# Mutating a nanobody against a bacterial UBP-type domain

The surface covered by this nanobody was a patch of loops and neighbouring strands on a bacterial UBP-type domain-containing protein. The loops offered serines, a leucine, a proline, a histidine and acidic side chains, while the strands contributed an arginine, aromatic rings and a methionine.

The target sequence, which may be one domain of the protein: METQICKHLKLLVVKPADKYYCEECVKTGSSWLHLRACQTCGTVLCCDSSPNQHASKHAAHTHHPVVISAEPGEYWAYCYPHDQMIDIDPY

The starting nanobody: EVQLVESGGGLVQPGRSLTLSCAASGFTSSIYYGGWYRQAPGKQRELVAAIDDERTVYADSVKGRFTISRDNAKNSIYLQMNSLRPEDTALYYCAASDSPYDKPYYWGQGTQVTVSS

Predicted structure:
């Protein structure tokens, strides 16, 4: 049974990542595991399996609800407030 | 039912090594993220190391001393801890997810590591 997707994901117009590094981690020389791209402001930030968890902290601070994966071959979007993920078409 | 069981903790002297093990069971698909976290008394839980198919990442405080690895045949995640320091004293938790989302879903019970003379 499929859960109905939230408003944020229904209205999503995918904004592909344009950077290949965590924009906050590089300021301190820190490392990341995977990258996410904020679908509101476009900043590229590290995932929660990274030491600094910049993407989720950014979402909490700014209330920007949606990220996409910025990893090669991963085509999905995630909404933080609704805790929902959808696949998106390759771009 | 997903279960993560840690082992290998103990009391060790500074400068010594320990290997932590995490045996995972009950996942319906492959583990996507695996990781080790730690929490010292009075402190927030922090990521120590994480691993996926291609990459590993470490907290700055453990870089060069700790190594995360995994064995997919055994569905297990390991943390090799070398050159242990008193500051490494904490309850160490294994965490894993079969989801690409930004956080582990499942946690072990924790195994205590104490580094002291």
């Amino acid at each position: 049974m499929e859960t109905q997707i939230c408003k944020h994901l229904k209205l999503l117009v995918v904004k592909p990542a344009d950077k290949y590094y965590c924009e906050e981690c590089v300021k301190t020389g820190s490392s990341w595991l995977h990258l996410r791209a904020c679908q509101t402001c476009g900043t590229v930030l590290c995932c929660d399996s990274s030491p600094n968890q910049h993407a989720s902290k950014h979402a909490a601070h700014t209330h920007h609800p949606v990220v996409i994966s910025a990893e090669p071959g991963e085509y999905w979007a995630y909404c933080y407030p609704h805790d929902q993920m959808i696949d998106i078409d390759p771009y | 039912e997903v279960q993560l069981v840690e082992s290998g903790g103990g009391l060790v002297q500074p400068g010594r090594s320990l290997t932590l093990s995490c045996a995972a069971s009950g996942f319906t698909s492959s583990i996507y993220y695996g990781g080790w976290y730690r929490q010292a008394p009075g402190k927030q839980r922090e990521l120590v190391a994480a691993i996926d198919d291609e990459r590993t990442v470490y907290a700055d405080s453990v870089k060069g001393r700790f190594t995360i690895s995994r064995d997919n045949a055994k569905n297990s995640i390991y943390l090799q801890m070398n050159s242990l320091r008193p500051e490494d004293t904490a309850l160490y938790y294994c965490a894993a997810s079969d989801s690409p989302y930004d956080k582990p879903y499942y946690w072990g019970q924790g195994t205590q590591v104490t580094v002291s003379s």

Every structure and binding outcome described here came from computation, with no experimental measurement behind it. Each variant was made from the best design so far, called the parent, and compared with it. Residues are numbered sequentially along each chain, without an antibody numbering scheme.

## K103->N

Against the target, the K103->N variant was predicted to perform far worse than the parent. K103, in the binder's CDR3 loop, had only grazed target D48, yet with asparagine there the nanobody could not be placed reliably. Losing a positive charge near an acidic residue may have mattered, but so faint a contact did not explain the size of the drop. Lysine stayed.

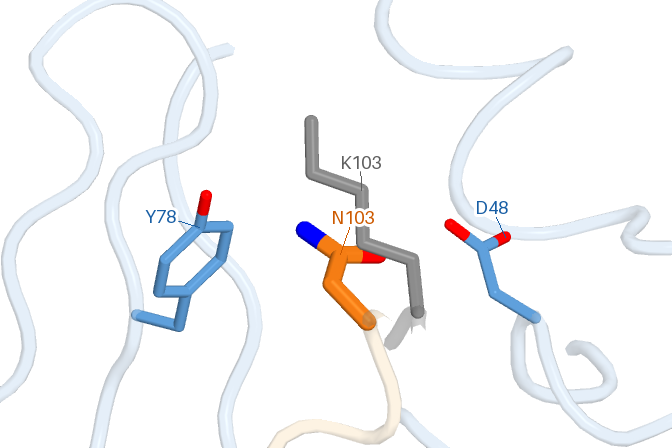
K103->N is shown with the old side chain in gray, the new one in orange, and target D48 and Y78 in blue. In every panel, a dashed line is a polar contact in that particular model; a bond that most other predictions lack is treated as absent in the text.

## Y58->F

In the Y58->F variant, predicted recognition of the target was intact. This CDR2 residue brushed target P51 with or without its hydroxyl, which suggested that the group contributed little. With nothing gained, the parent was kept.

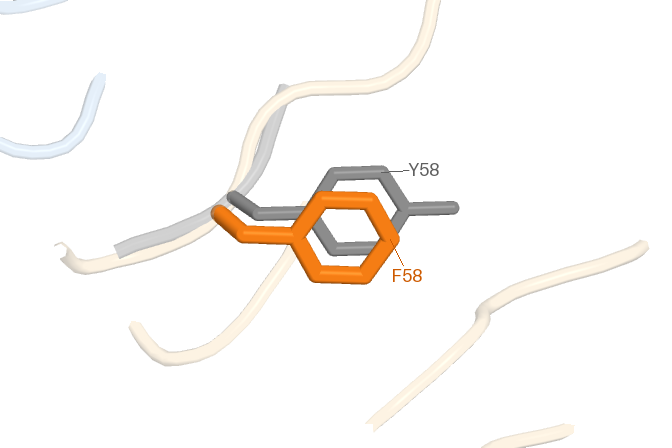
Y58->F is shown with no target residue close enough to be drawn.

## S99->T

The S99->T form of the binder was predicted to grip the target more tightly. Neither serine nor threonine made a lasting target contact from this CDR3 position, so the contacts did not explain the gain. Threonine branches at its beta carbon and restricts the backbone more than serine does, which might have steadied the loop. The mutation was carried forward.

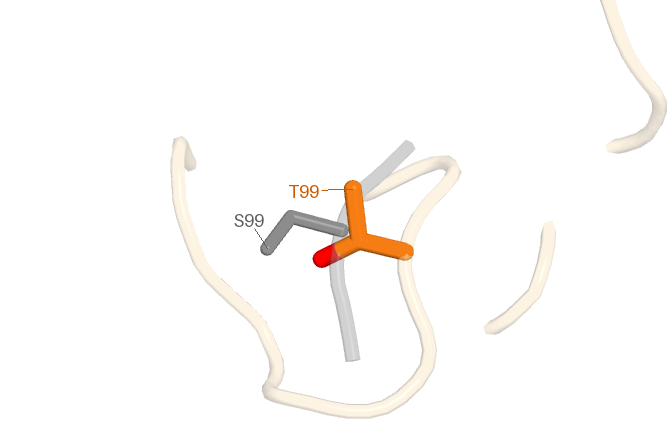
S99->T is shown without target residues, none being near enough to draw.

## V57->Y

With V57->Y, the computed affinity for the target fell steeply. V57 in CDR2 had nestled against target S31, W32, L33 and P51, whereas the tyrosine variant yielded no dependable model of the complex. A large aromatic ring probably could not fit where those target loops met. Valine was retained.

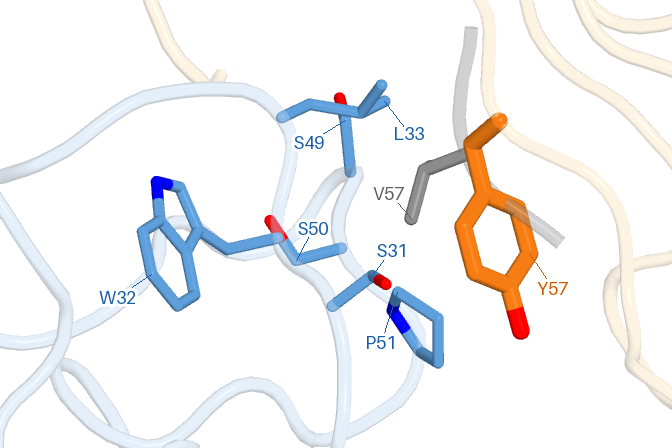
V57->Y is shown among target S31, W32, L33, S49, S50 and P51.

## Y32->K

For Y32->K, the prediction was weakened binding relative to the parent. Y32 in CDR1 had rested against target H34 and hydrogen-bonded to target E74. With lysine, the binding arrangement became uncertain. Although lysine can in principle pair with a glutamate, its flexible chain was probably a poor substitute for a flat ring against the histidine. The mutation was dropped.

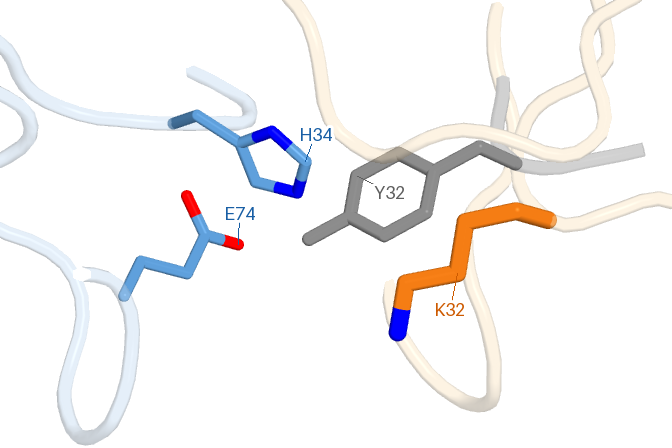
Y32->K is shown beside target H34 and E74.

## Y33->V

Y33->V was a large gain for predicted binding. The CDR1 tyrosine had lain against target L33, H34 and S49 and hydrogen-bonded to H34 and R36, while valine only skimmed L33 and S49. Elsewhere, binder K103 gained a salt bridge with target D83. Packing was lost between binder R55 and target L33, and between binder D102 and target D48.

A residue rich in contacts had thus been outdone by one that hardly reached the target. One reading was that the bulky ring had propped the surfaces in a less favorable arrangement, and that valine let them settle. The new parent carried Y33->V + S99->T.

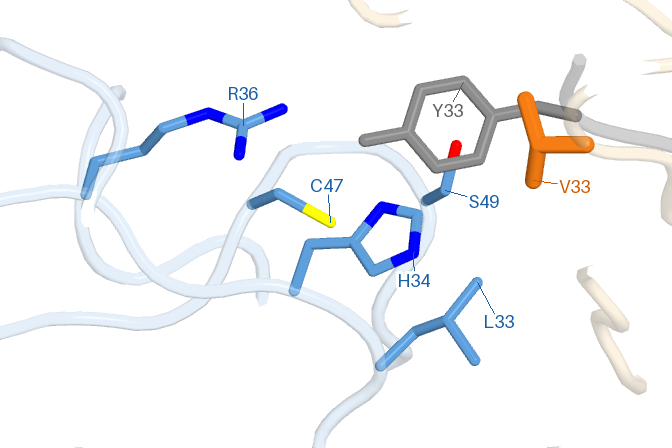
Y33->V is shown with target L33, H34, R36, C47 and S49.

## V57->L

The V57->L variant performed far worse than the parent in the predictions. Leucine met the same target residues as valine: S31, W32, L33 and P51. Binder Y101 gained packing against target Y78, and binder D102 gained packing against target D48 and a hydrogen bond to its backbone. However, binder K63 lost its hydrogen bond to target S31, and binder K103 lost its salt bridge with target D83.

Changes so widely scattered suggested that the longer side chain had nudged the whole binder out of position. The parent was kept.

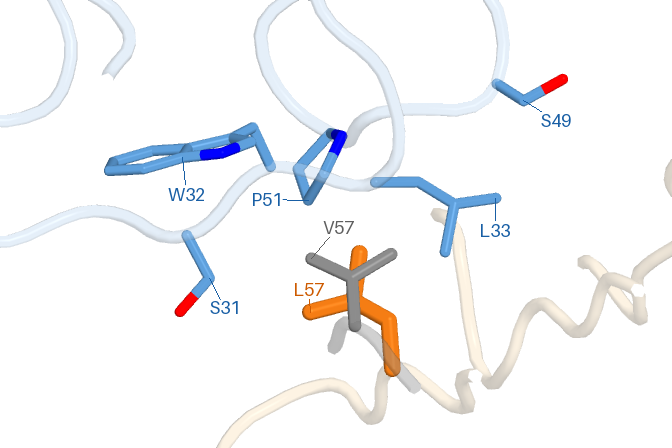
V57->L is shown among target S31, W32, L33, S49 and P51.

## Y32->K on the Y33->V + S99->T parent

In this Y32->K variant, modelled recognition of the target was much poorer. The complex could be modelled this time, and lysine held no stable contact where tyrosine had engaged target H34 and E74. Binder R55 regained packing against target L33, but binder K103 lost a hydrogen bond that it made to target Y78 in the parent. A loss in both backgrounds strengthened the inference that the tyrosine's ring, hydroxyl or both were useful, and Y32 stayed.

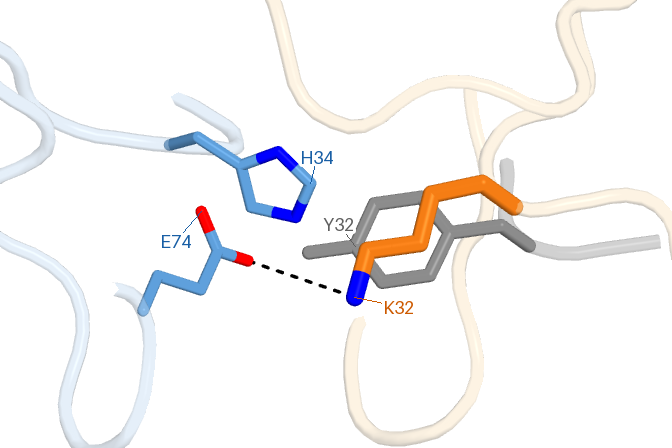
Y32->K is shown in the newer background with target H34 and E74.

## D102->R

The D102->R form was predicted to hold the target far less tightly. D102 in CDR3 had formed a salt bridge with target R36, and after the charge reversal no trustworthy placement of the binder emerged. Repulsion between the arginines, perhaps compounded by extra bulk, was the likely cause. The mutation was discarded.

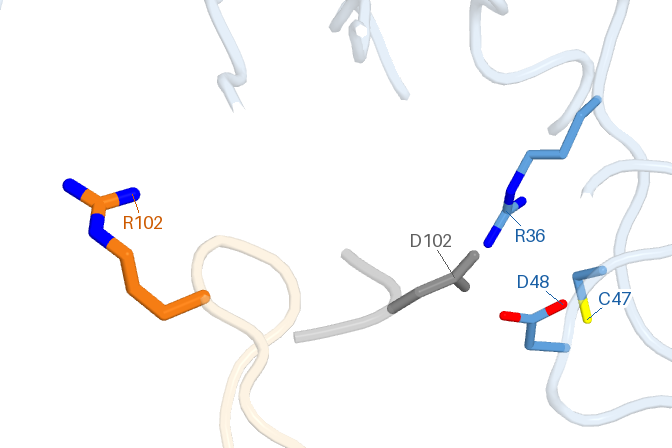
D102->R is laid onto the parent's pose, with target R36, C47 and D48.

## V33->M

With V33->M, the expected affinity dropped sharply. Like valine, methionine made only glancing contact from CDR1 with target L33 and S49, while binder K103 lost its hydrogen bond to target Y78. The local contacts said little about so large a loss. Taken with the tyrosine result, it suggested that a compact side chain suited this position better than a long one, whether rigid or flexible. Valine remained.

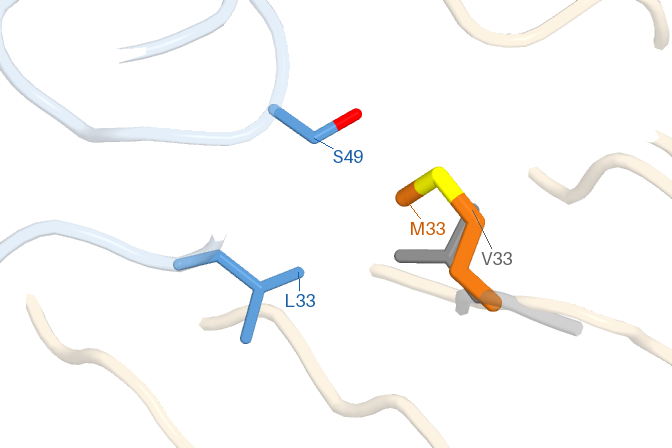
V33->M is shown next to target L33 and S49.

## D102->S

For D102->S, computed binding was weaker than the parent's. Serine gave up the salt bridge with target R36 and only brushed target S49. New packing appeared elsewhere, from binder L47 and A50 onto target S49 and from binder K103 onto target Y78. This apparently did not make up for the missing negative charge, and aspartate was kept.

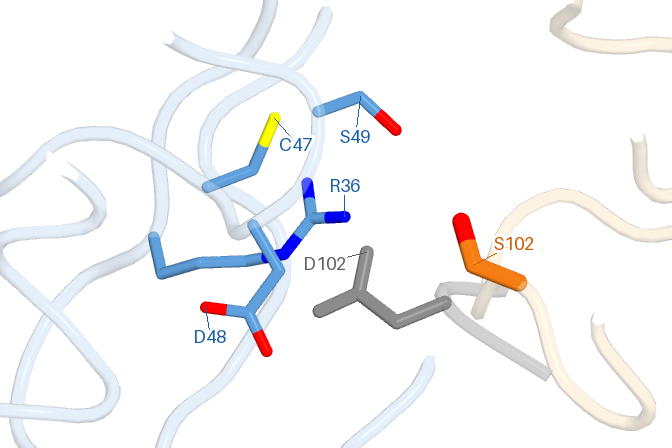
D102->S is shown with target R36, C47, D48 and S49.

## Y105->F

Y105->F was about neutral for predicted binding. Removing the hydroxyl reduced this CDR3 residue's hydrogen bond with target S49 to a light touch. Meanwhile, binder A50 came to rest against target S49, and binder K103 against target Y78. The bond may have been worth little, as is common when water can replace a partner, or the new packing may have offset it. The parent was unchanged.

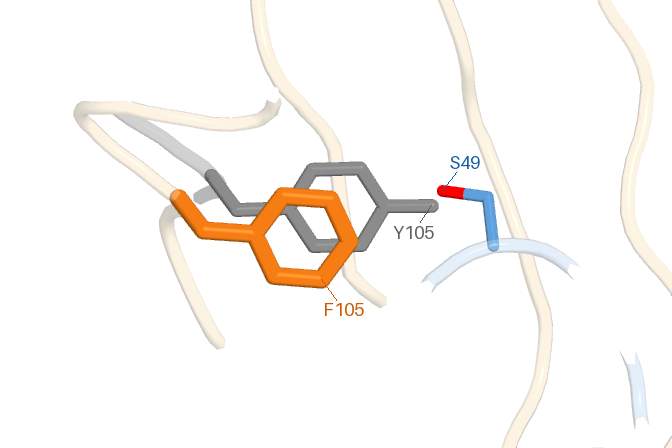
Y105->F is shown beside target S49.

## D102->G

Against the target, the D102->G variant was predicted to do worse than the parent. Glycine lost the salt bridge to target R36 and made no persistent contact of its own. Binder L47 and A50 gained packing against target S49, while binder K103 lost its hydrogen bond to target Y78.

The variants at this position told a consistent story: removing the charge hurt, and reversing it hurt more. That pointed to attraction to target R36 as the main contribution of D102, which stayed.

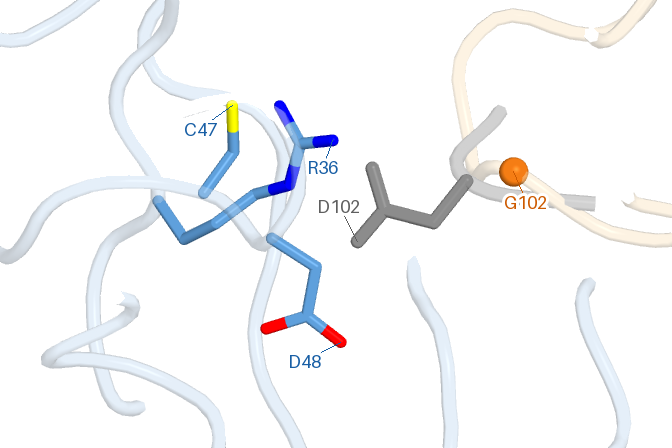
D102->G is shown with target R36, C47 and D48.

## Y58->R

In the Y58->R variant, computed recognition was essentially unchanged. Arginine grazed target P51, just as tyrosine and phenylalanine had. Tolerance of both aromatic and charged residues suggested that this CDR2 side chain lay at the margin of the interface. The mutation was not carried forward.

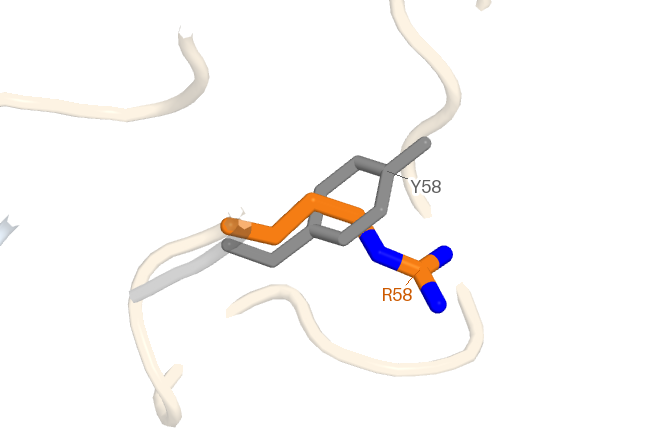
Y58->R is shown with no target residue within drawing range.

## D52->E

The D52->E form was modelled as gripping the target less tightly. Glutamate preserved this CDR2 position's hydrogen bond and packing with target H34, and binder L47 gained packing against target S49. However, binder R55 lost its own hydrogen bond to H34. Since the charge was the same, the extra methylene group probably disturbed the polar network around the histidine. Aspartate was retained.

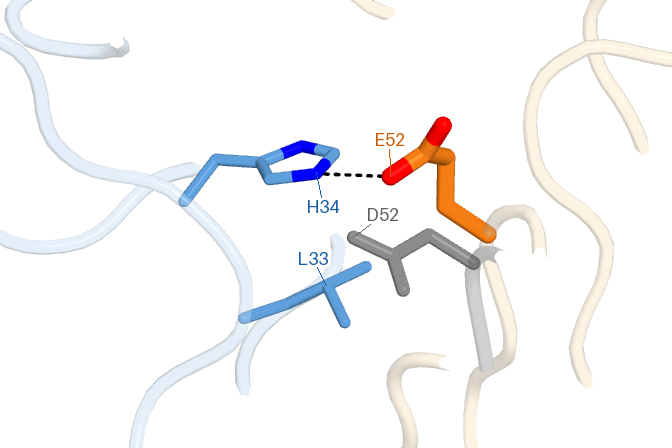
D52->E is shown beside target L33 and H34.

## D52->Y

With D52->Y, predicted affinity fell a long way. Aspartate had fitted against target H34 and hydrogen-bonded to it, but the tyrosine variant had no convincing bound arrangement. Charge and size changed together here, so their effects could not be separated. Alongside the glutamate result, the loss suggested that there was little spare room. The parent stood.

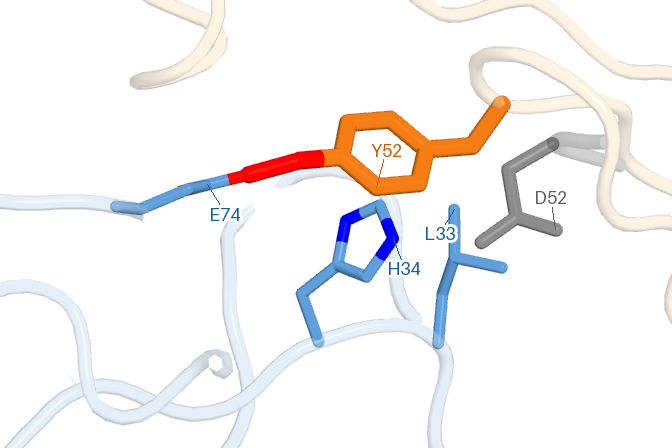
D52->Y is shown with target L33, H34 and E74.

## V57->T

For V57->T, the prediction was improved binding relative to the parent. Threonine kept valine's packing against target W32, L33 and P51, and added hydrogen bonds to the S31 side chain and to the backbone of S31 and W32. In the framework, binder L47 gained packing against target S49, while binder K63 lost its hydrogen bond to target S31.

Threonine has nearly the shape of valine, with a hydroxyl replacing a methyl group. It probably respected the size limit that leucine and tyrosine had exceeded, while also satisfying the polar edge of the target loop. The mutation was kept.

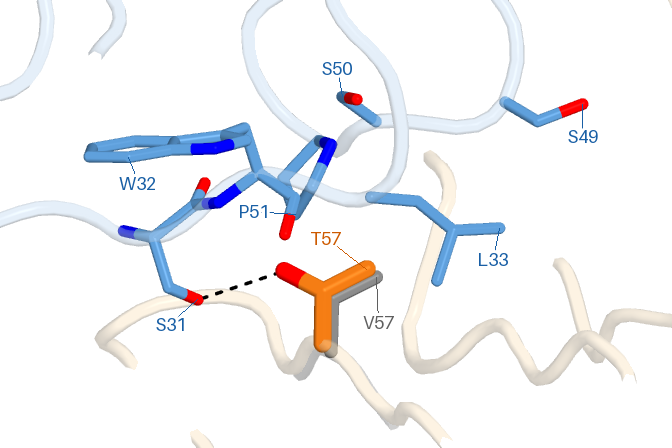
V57->T is shown among target S31, W32, L33, S49, S50 and P51.

## Y33->V + V57->T + S99->T

The best design overall combined Y33->V + V57->T + S99->T. It was predicted to bind far better than the starting nanobody, and its interface was modelled with confidence.

Its sequence: EVQLVESGGGLVQPGRSLTLSCAASGFTSSIYVGGWYRQAPGKQRELVAAIDDERTTYADSVKGRFTISRDNAKNSIYLQMNSLRPEDTALYYCAASDTPYDKPYYWGQGTQVTVSS

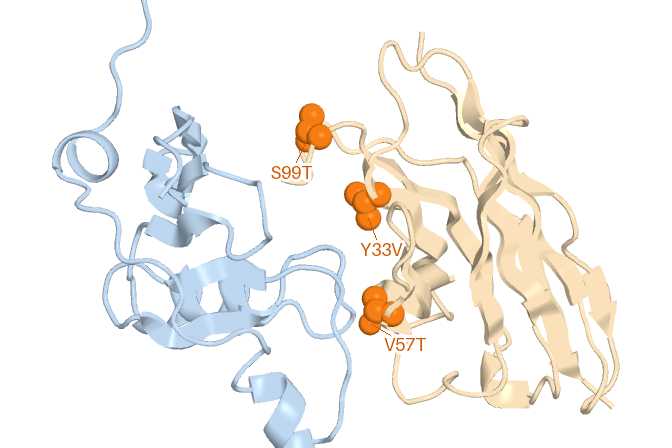
The whole final complex is shown with the target in pale blue, the binder in pale orange, and the side chains changed from the start as orange spheres.

## What the predictions favored against this target

Around target H34, the predictions favored tyrosine at binder position 32, which also reached target E74, and a short acidic side chain at position 52. Binder R55, which was never varied, joined this network and paired with target E71. Small, beta-branched residues did best at binder positions 33 and 57: valine against target L33, and threonine where it could both pack and hydrogen-bond along target S31 to L33.

In CDR3, they favored complementary charges, with binder D102 facing target R36 and binder K103 reaching target D83 and Y78. Threonine was preferred to serine at position 99, despite making no steady contact.

Other binder residues supported the final interface but went untested. L47 lay against target S49 to P51, D60 bonded to target S30, the P100 backbone bonded to target R36, and Y101 covered target W76 and M85. Binder position 58, which finally bonded to target S31 through its backbone, tolerated different side chains, and Y105 could spare its hydroxyl.

The changes to avoid were larger side chains at binder positions 33, 52 and 57, lysine at 32, asparagine at 103, and loss or reversal of the negative charge at 102. On this surface, predicted binding appeared to depend more on suitable size and well-placed charge than on how much of the target any one side chain touched.